Mutations in a minibinder against isochorismatase

The target, isochorismatase from Pseudomonadota: MLDLDNARGGFIGSHPFGRRPALVVIDFQRAFTDPDVSPLASDCAPAIAQANRLIQAMRGRGPVVFTVVGYDGNHGDGGCFHRKCPPLKDLVRGSAGCALDERLDYDAATDVLLHKTQASAFFGTPLAAMLAHAGCDAVLIAGCTTSGCVRASAVDAMQHGFPPFVAQDAVTDRSAAQHLSNLIDLKSKYAEVLPTDALLPLLLNPTA

The starting binder, 72 residues long: SAELLAVVRAQIAERESDPERGTIPPDDPDDARAVAQLLGRALAAGDDEALQLALDALTQEALQQVADHLEQ

Structure prediction before any mutation:
Amino acid sequence: MLDLDNARGGFIGSHPFGRRPALVVIDFQRAFTDPDVSPLASDCAPAIAQANRLIQAMRGRGPVVFTVVGYDGNHGDGGCFHRKCPPLKDLVRGSAGCALDERLDYDAATDVLLHKTQASAFFGTPLAAMLAHAGCDAVLIAGCTTSGCVRASAVDAMQHGFPPFVAQDAVTDRSAAQHLSNLIDLKSKYAEVLPTDALLPLLLNPTA
Amino acid sequence: SAELLAVVRAQIAERESDPERGTIPPDDPDDARAVAQLLGRALAAGDDEALQLALDALTQEALQQVADHLEQ
């Protein structure tokens, strides 16, 4: 079995937390969080509450980046993702479904909002360049969904040389089974997976 | 399976003082079955870290649905 074999295969390493983390909050937008806006939505309230704790802890310590998925009205930028997930065609830039969830502690004066058309926050965006310019040595990840954009972004973070730290209670998914399976895979092969309560002391107690 | 049910019930009991700790609610009965299978594989392999990570992420309601599935 994949994750149960991984420790025996030597998948037992870990990432250092570093001194200059960035926080990336993935796709907590109303289409995915508000059932009055879209049938794509699921209950993200507990994960958003934990993400806000991380957002507040990041103030004055490093970049905070939010992503949203959105497309041109003619659907020309949807690519294969639209074919695989037709409901994404409803996420036209400027629509209610593309707006960040109002429960997030987003600060337009200091935080970055990145718009993306694909799953990974790194694919086709300036994210890797921004983090490299800021001197970041780790990426904290919150958002939705654990099996989708979160997983894709965590893998890409590692591949770009940014050790990923997934806040296990600040990410969420539509299915418990998919959420848990993907957290196990992430922890085994790509990321550190920790509760927000474990991540906060690491942010607030930097080492020399 | 009886061992898994005992583990799930122990988690339910332990969390009675903090029942809102988990963040992943159950979706439907098929999801409870898939979660139970995942927990069972972790338990059988002796992978305590994966087992506890999974148990911690589930809401009290999701844990109860898994227990109910295992009791059938």

The site centres on a target helix carrying A176, A177, L180, L183, I184 and K187. Binder D31 hydrogen-bonds to target S175 and the backbone at the start of this helix, while binder V35, L38, A50, L53, A54 and L58 cover its largely nonpolar face.

All structures and effects on binding are computed judgments from a model of the interface, not measurements. Each step mutates the working design, meaning the best binder so far, and mutations are kept only where stated.

1. Q: If we introduce L to Q at position 53 and L to P at position 58, should the binder improve? A: No, a decline is predicted. The leucines pack against target L180, L183, K187 and V193, and the variant cannot be placed reliably. Lost nonpolar packing is a plausible cause.

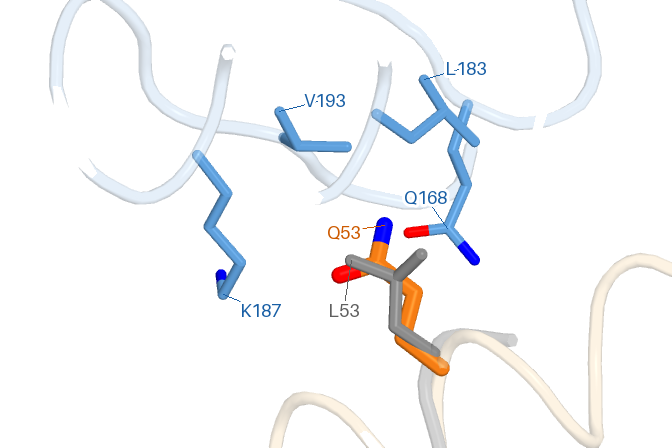
L to Q at position 53, overlaid on the earlier pose, with the old side chain gray, the new one orange and target L183, K187 and V193 blue. Throughout, dashed lines are the polar contacts of just the one model drawn; the text follows the consensus of the predictions, so the two can differ.

2. Q: With A to L at position 54, is the complex more or less stable? A: Less stable, by prediction. Binder A54, in helix 3, rests on target L180. Leucine may fit poorly here, but the variant's pose is too uncertain to show why.

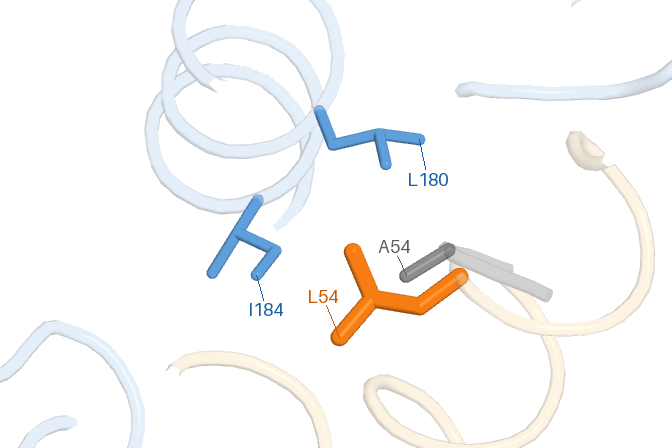
A to L at position 54, with target L180 and I184.

3. Q: Is the variant with L to N at position 58 predicted to be the better binder? A: No, it is predicted worse. Binder L58 reaches from a loop to target L180. No dependable pose emerges with asparagine, whose polar amide probably suits that leucine poorly.

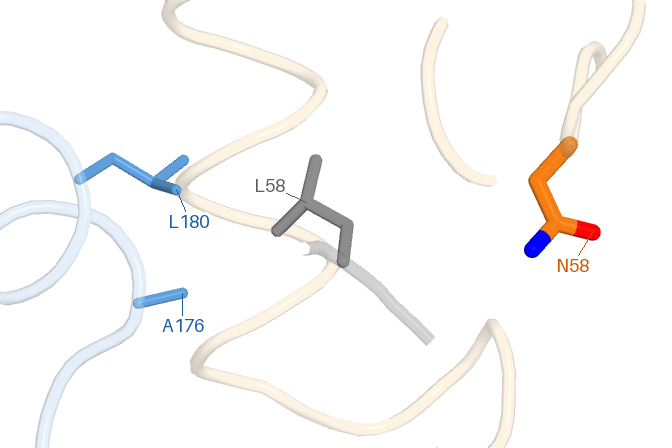
L to N at position 58, overlaid on the earlier pose near target A176 and L180.

4. Q: Would D to Y at position 31 with A to M at position 50 set this binder back? A: Yes, predicted binding worsens. Binder D31 hydrogen-bonds to target S175, A176 and A177, and binder A50 meets target I184. Either larger replacement could disturb the fit, which is left unresolved.

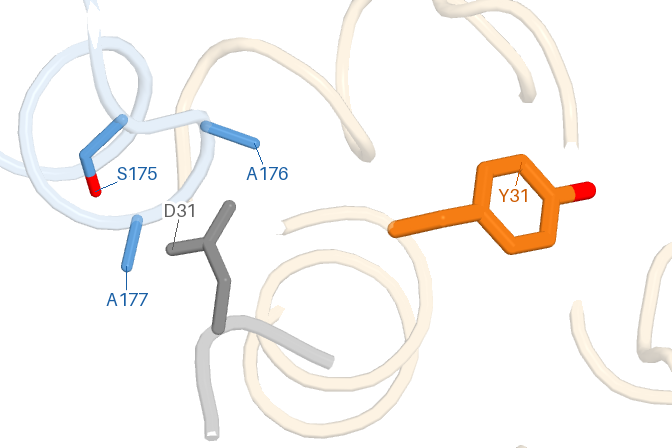
D to Y at position 31, overlaid on the earlier pose near target S175, A176 and A177.

5. Q: What would you expect from D to L at position 31 and L to Y at position 53? A: Expect weaker binding, likely. Leucine cannot make aspartate's side-chain hydrogen bonds, and tyrosine may crowd target L183, K187 and V193. Without a trustworthy pose, both explanations are inferences.

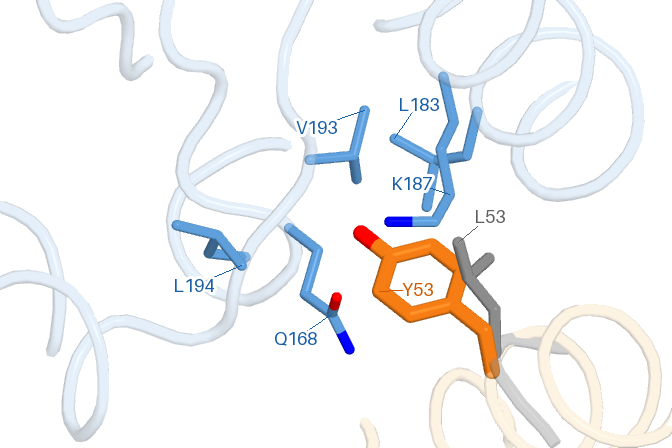
L to Y at position 53, overlaid on the earlier pose near target L183, K187 and V193.

6. Q: Are D to Y at position 31 and L to Y at position 38 likely to hurt the interaction? A: Yes, they are predicted to hurt it. Both alter binder helix 2, where D31 supplies hydrogen bonds and L38 lies against target L180, S181 and I184. The new contacts are uncertain, and either ring could be responsible.

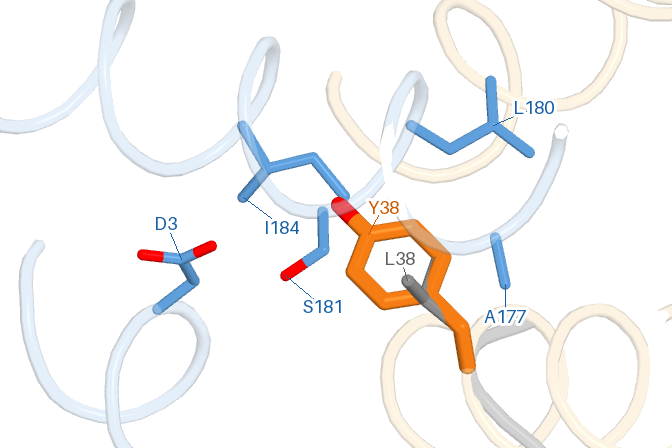
L to Y at position 38, overlaid on the earlier pose near target L180, S181 and I184.

7. Q: If we introduce D to W at position 27 and L to M at position 53, should the binder improve? A: No, expect a decline. Binder loop residue D27 only grazes target R174 and S175, whereas binder L53 sits against target L183, K187 and V193. The variant has no clear placement, so the cause stays open.

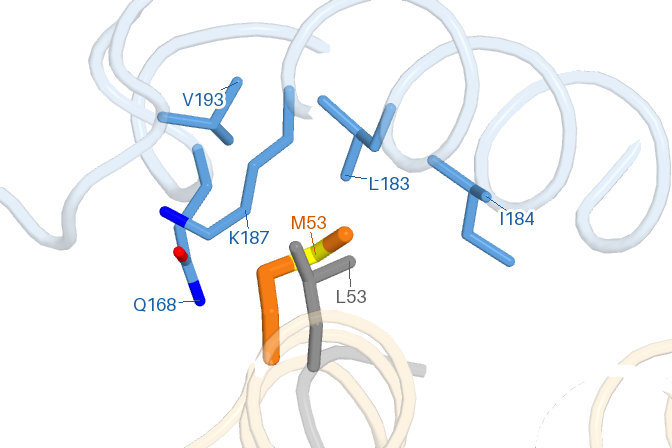
L to M at position 53, with target L183, K187 and V193.

8. Q: With E to Q at position 49 and L to E at position 58, is the complex more or less stable? A: Less stable, as modelled. The mutations remove a negative charge beside target K187 and add one where leucine meets target L180. Both seem unfavorable, though the resulting pose is unreliable.

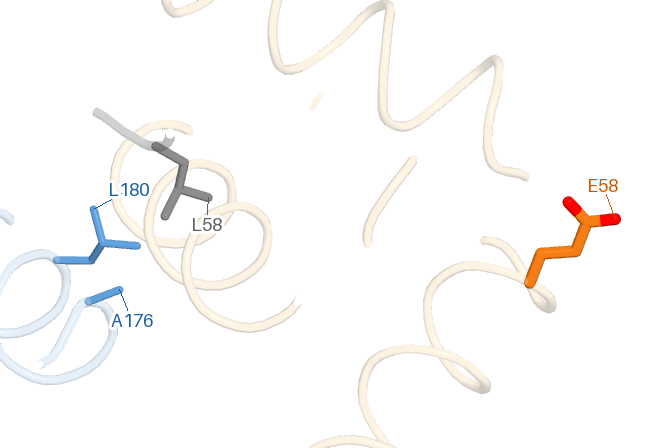
L to E at position 58, overlaid on the earlier pose near target A176 and L180.

9. Q: Is the variant with A to S at position 50 and A to N at position 57 predicted to be the better binder? A: Yes, predicted better. Binder S50 loses alanine's steady contact with target I184, which binder L53 picks up. Position 57 goes from brushing target H179 and L180 to packing against Q168 and L183, which may help. Both mutations enter the working design.

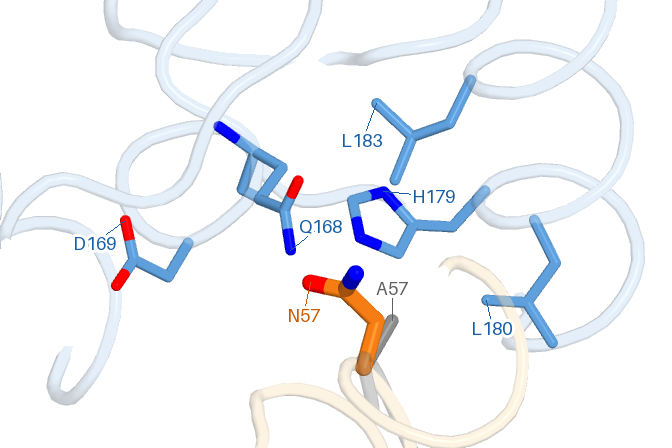
A to N at position 57, with target Q168, H179, L180 and L183.

10. Q: Would E to I at position 49 set this binder back? A: No, the prediction is more like standing still. Glutamate forms a salt bridge with target K187 in the working design. Isoleucine loses the bridge but packs against target K187 and L2, perhaps an even trade. Binder E49 stays.

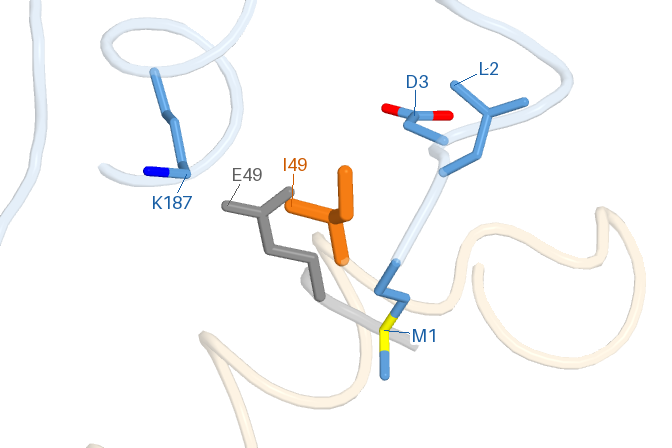
E to I at position 49, with target L2 and K187.

11. Q: What would you expect from R to P at position 41 and A to M at position 54? A: Expect weaker binding, probably. Binder M54 reaches target I184 as well as L180, while binder L38 leaves both for target A177. Position 41 goes from no steady contact to grazing target M1. Proline may distort helix 2, but its effect is not isolated.

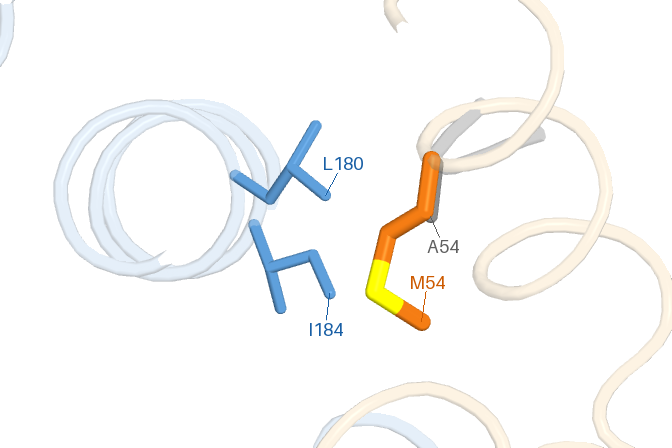
A to M at position 54, with target L180 and I184.

12. Q: Are A to M at position 54, N to A at position 57 and A to G at position 62 likely to hurt the interaction? A: No, they are predicted to help greatly. Binder M54 again spans target L180 and I184, position 57 gives up packing against target Q168 and L183, and position 62 has no steady contact either way. Methionine's reach, now without the proline, may explain the gain, but the credit belongs to the set. All three enter the working design.

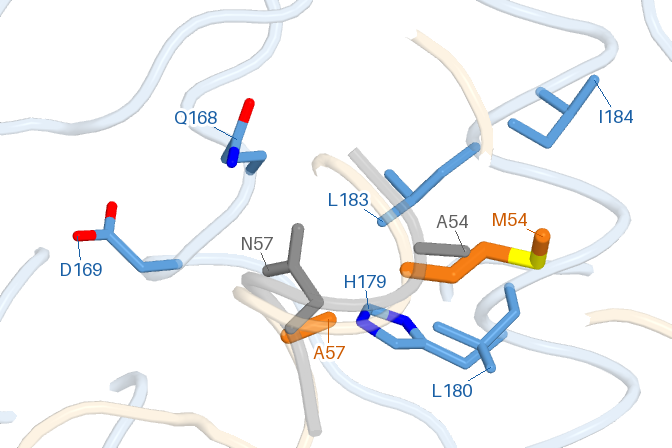
N to A at position 57 and A to M at position 54, with target Q168, L180, L183 and I184.

13. Q: If we introduce G to Y at position 22, A to L at position 42 and A to N at position 57, should the binder improve? A: No, expect a steep decline. The small originals lightly touch target P46, L2, H179 and L180, and the variant cannot be placed with confidence. Since binder N57 is tolerated in step 9, bulk at 22 or 42 is a reasonable suspect.

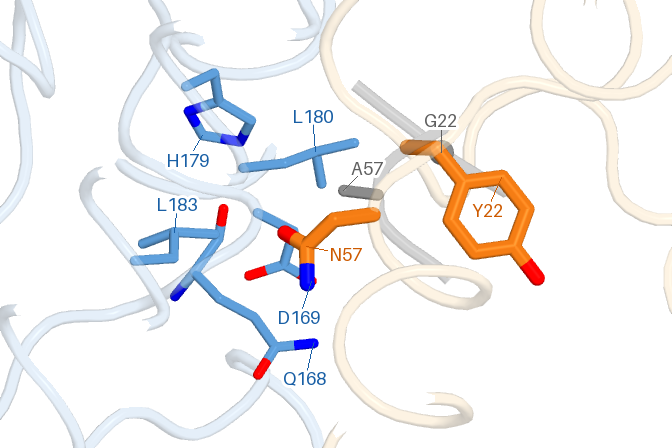
A to N at position 57 and G to Y at position 22, with target Q168, H179, L180 and L183.

14. Q: With D to S at position 27, is the complex more or less stable? A: More stable, by prediction. Both side chains only skim target R174 and S175, so the contacts do not explain the gain. S27 joins the working design.

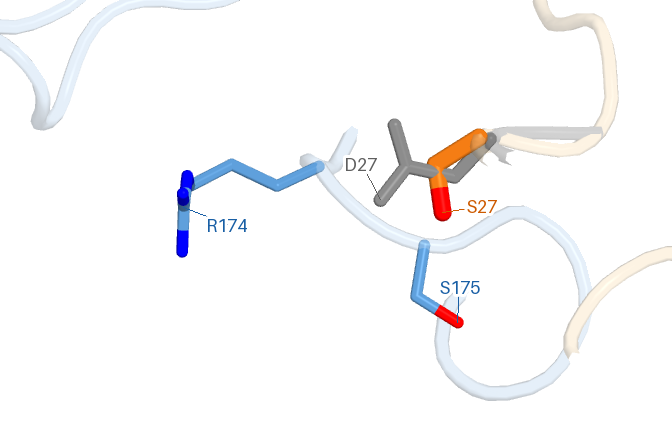
D to S at position 27, with target R174 and S175.

15. Q: Is the variant with T to F at position 23 and M to F at position 54 predicted to be the better binder? A: No, predicted far worse. Binder T23 rests on target A47, and binder M54 on target L180 and I184. A rigid ring may be a poor fit at either place, though no reliable pose confirms this.

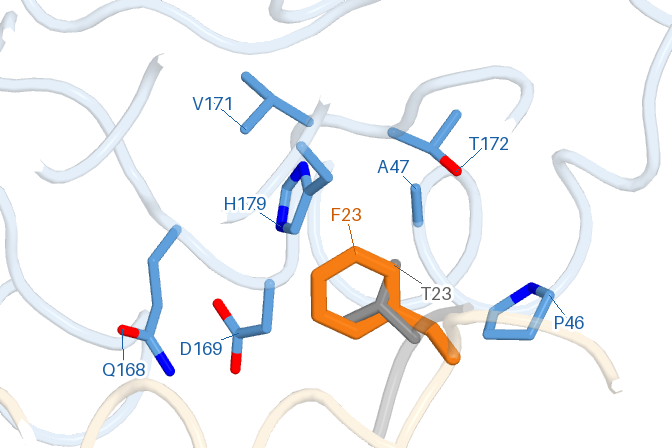
T to F at position 23, with target P46, A47 and D169.

16. Q: Would A to Y at position 45, S to V at position 50 and D to T at position 56 set this binder back? A: Yes, predicted binding worsens sharply. Position 45 trades target M1 for L2 and L4. Position 50, which again touches target I184 in the working design, adds target D3, while position 56 still grazes target Q168. These contacts do not account for the drop.

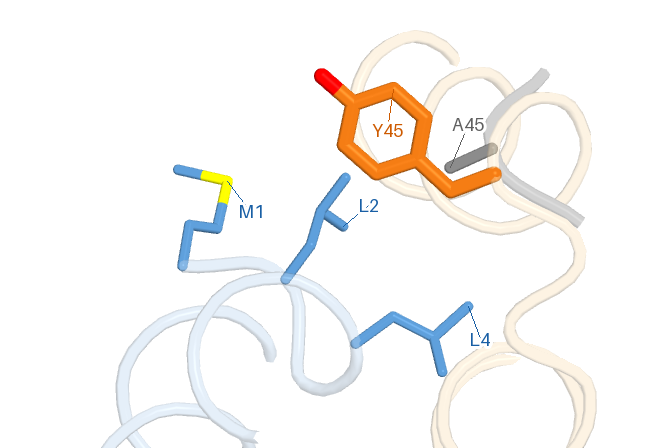
A to Y at position 45, with target M1, L2 and L4.

17. Q: What would you expect from T to N at position 23, Q to E at position 37 and M to A at position 54? A: Expect weaker binding, likely. Binder N23 leaves target A47 for P46, D169 and a hydrogen bond to the V171 backbone, and position 37 still has no steady contact. Position 54 loses target I184, which may outweigh those gains even though binder L38 returns to that patch.

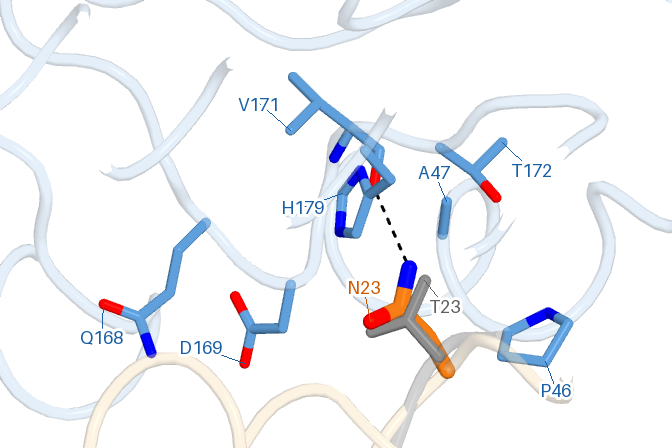
T to N at position 23, with target P46, A47, D169 and V171.

The best design is the one from step 14, predicted to be far better than the start, from which it differs by S27, S50, M54 and G62: SAELLAVVRAQIAERESDPERGTIPPSDPDDARAVAQLLGRALAAGDDESLQLMLDALTQEGLQQVADHLEQ

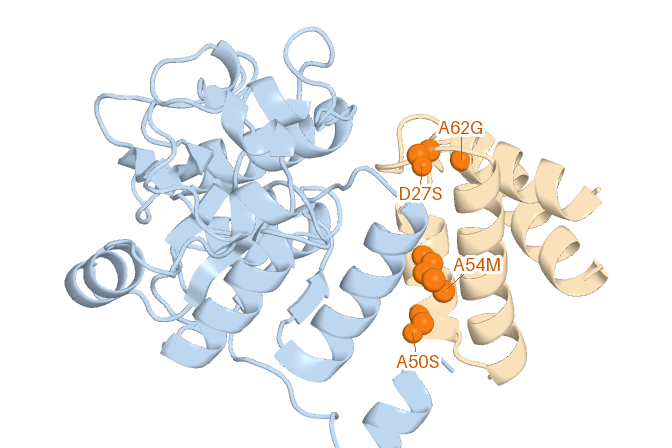
The final complex, with the target pale blue, the binder pale orange and the side chains that differ from the start as orange spheres.

The predictions favor nonpolar cover along the target helix, with polar contacts at each end. Binder D31 hydrogen-bonds to target S175 and the backbone of A176 and A177. At the other end, binder E49 pairs with target K187, although isoleucine does about as well. Aliphatic side chains at binder positions 24, 35, 38 and 53 supply the cover, along with a flexible methionine at 54 across target L180 and I184. Small residues at 45, 50 and 57 accompany the best result, and serine is preferred to aspartate at 27.

The predictions disfavor leucine at binder position 54 and asparagine at 58. Variants that replace binder D31 or L53, put proline at 41 or 58, or add aromatic rings around the interface also fare worse, though each carries several mutations, so those warnings are less specific.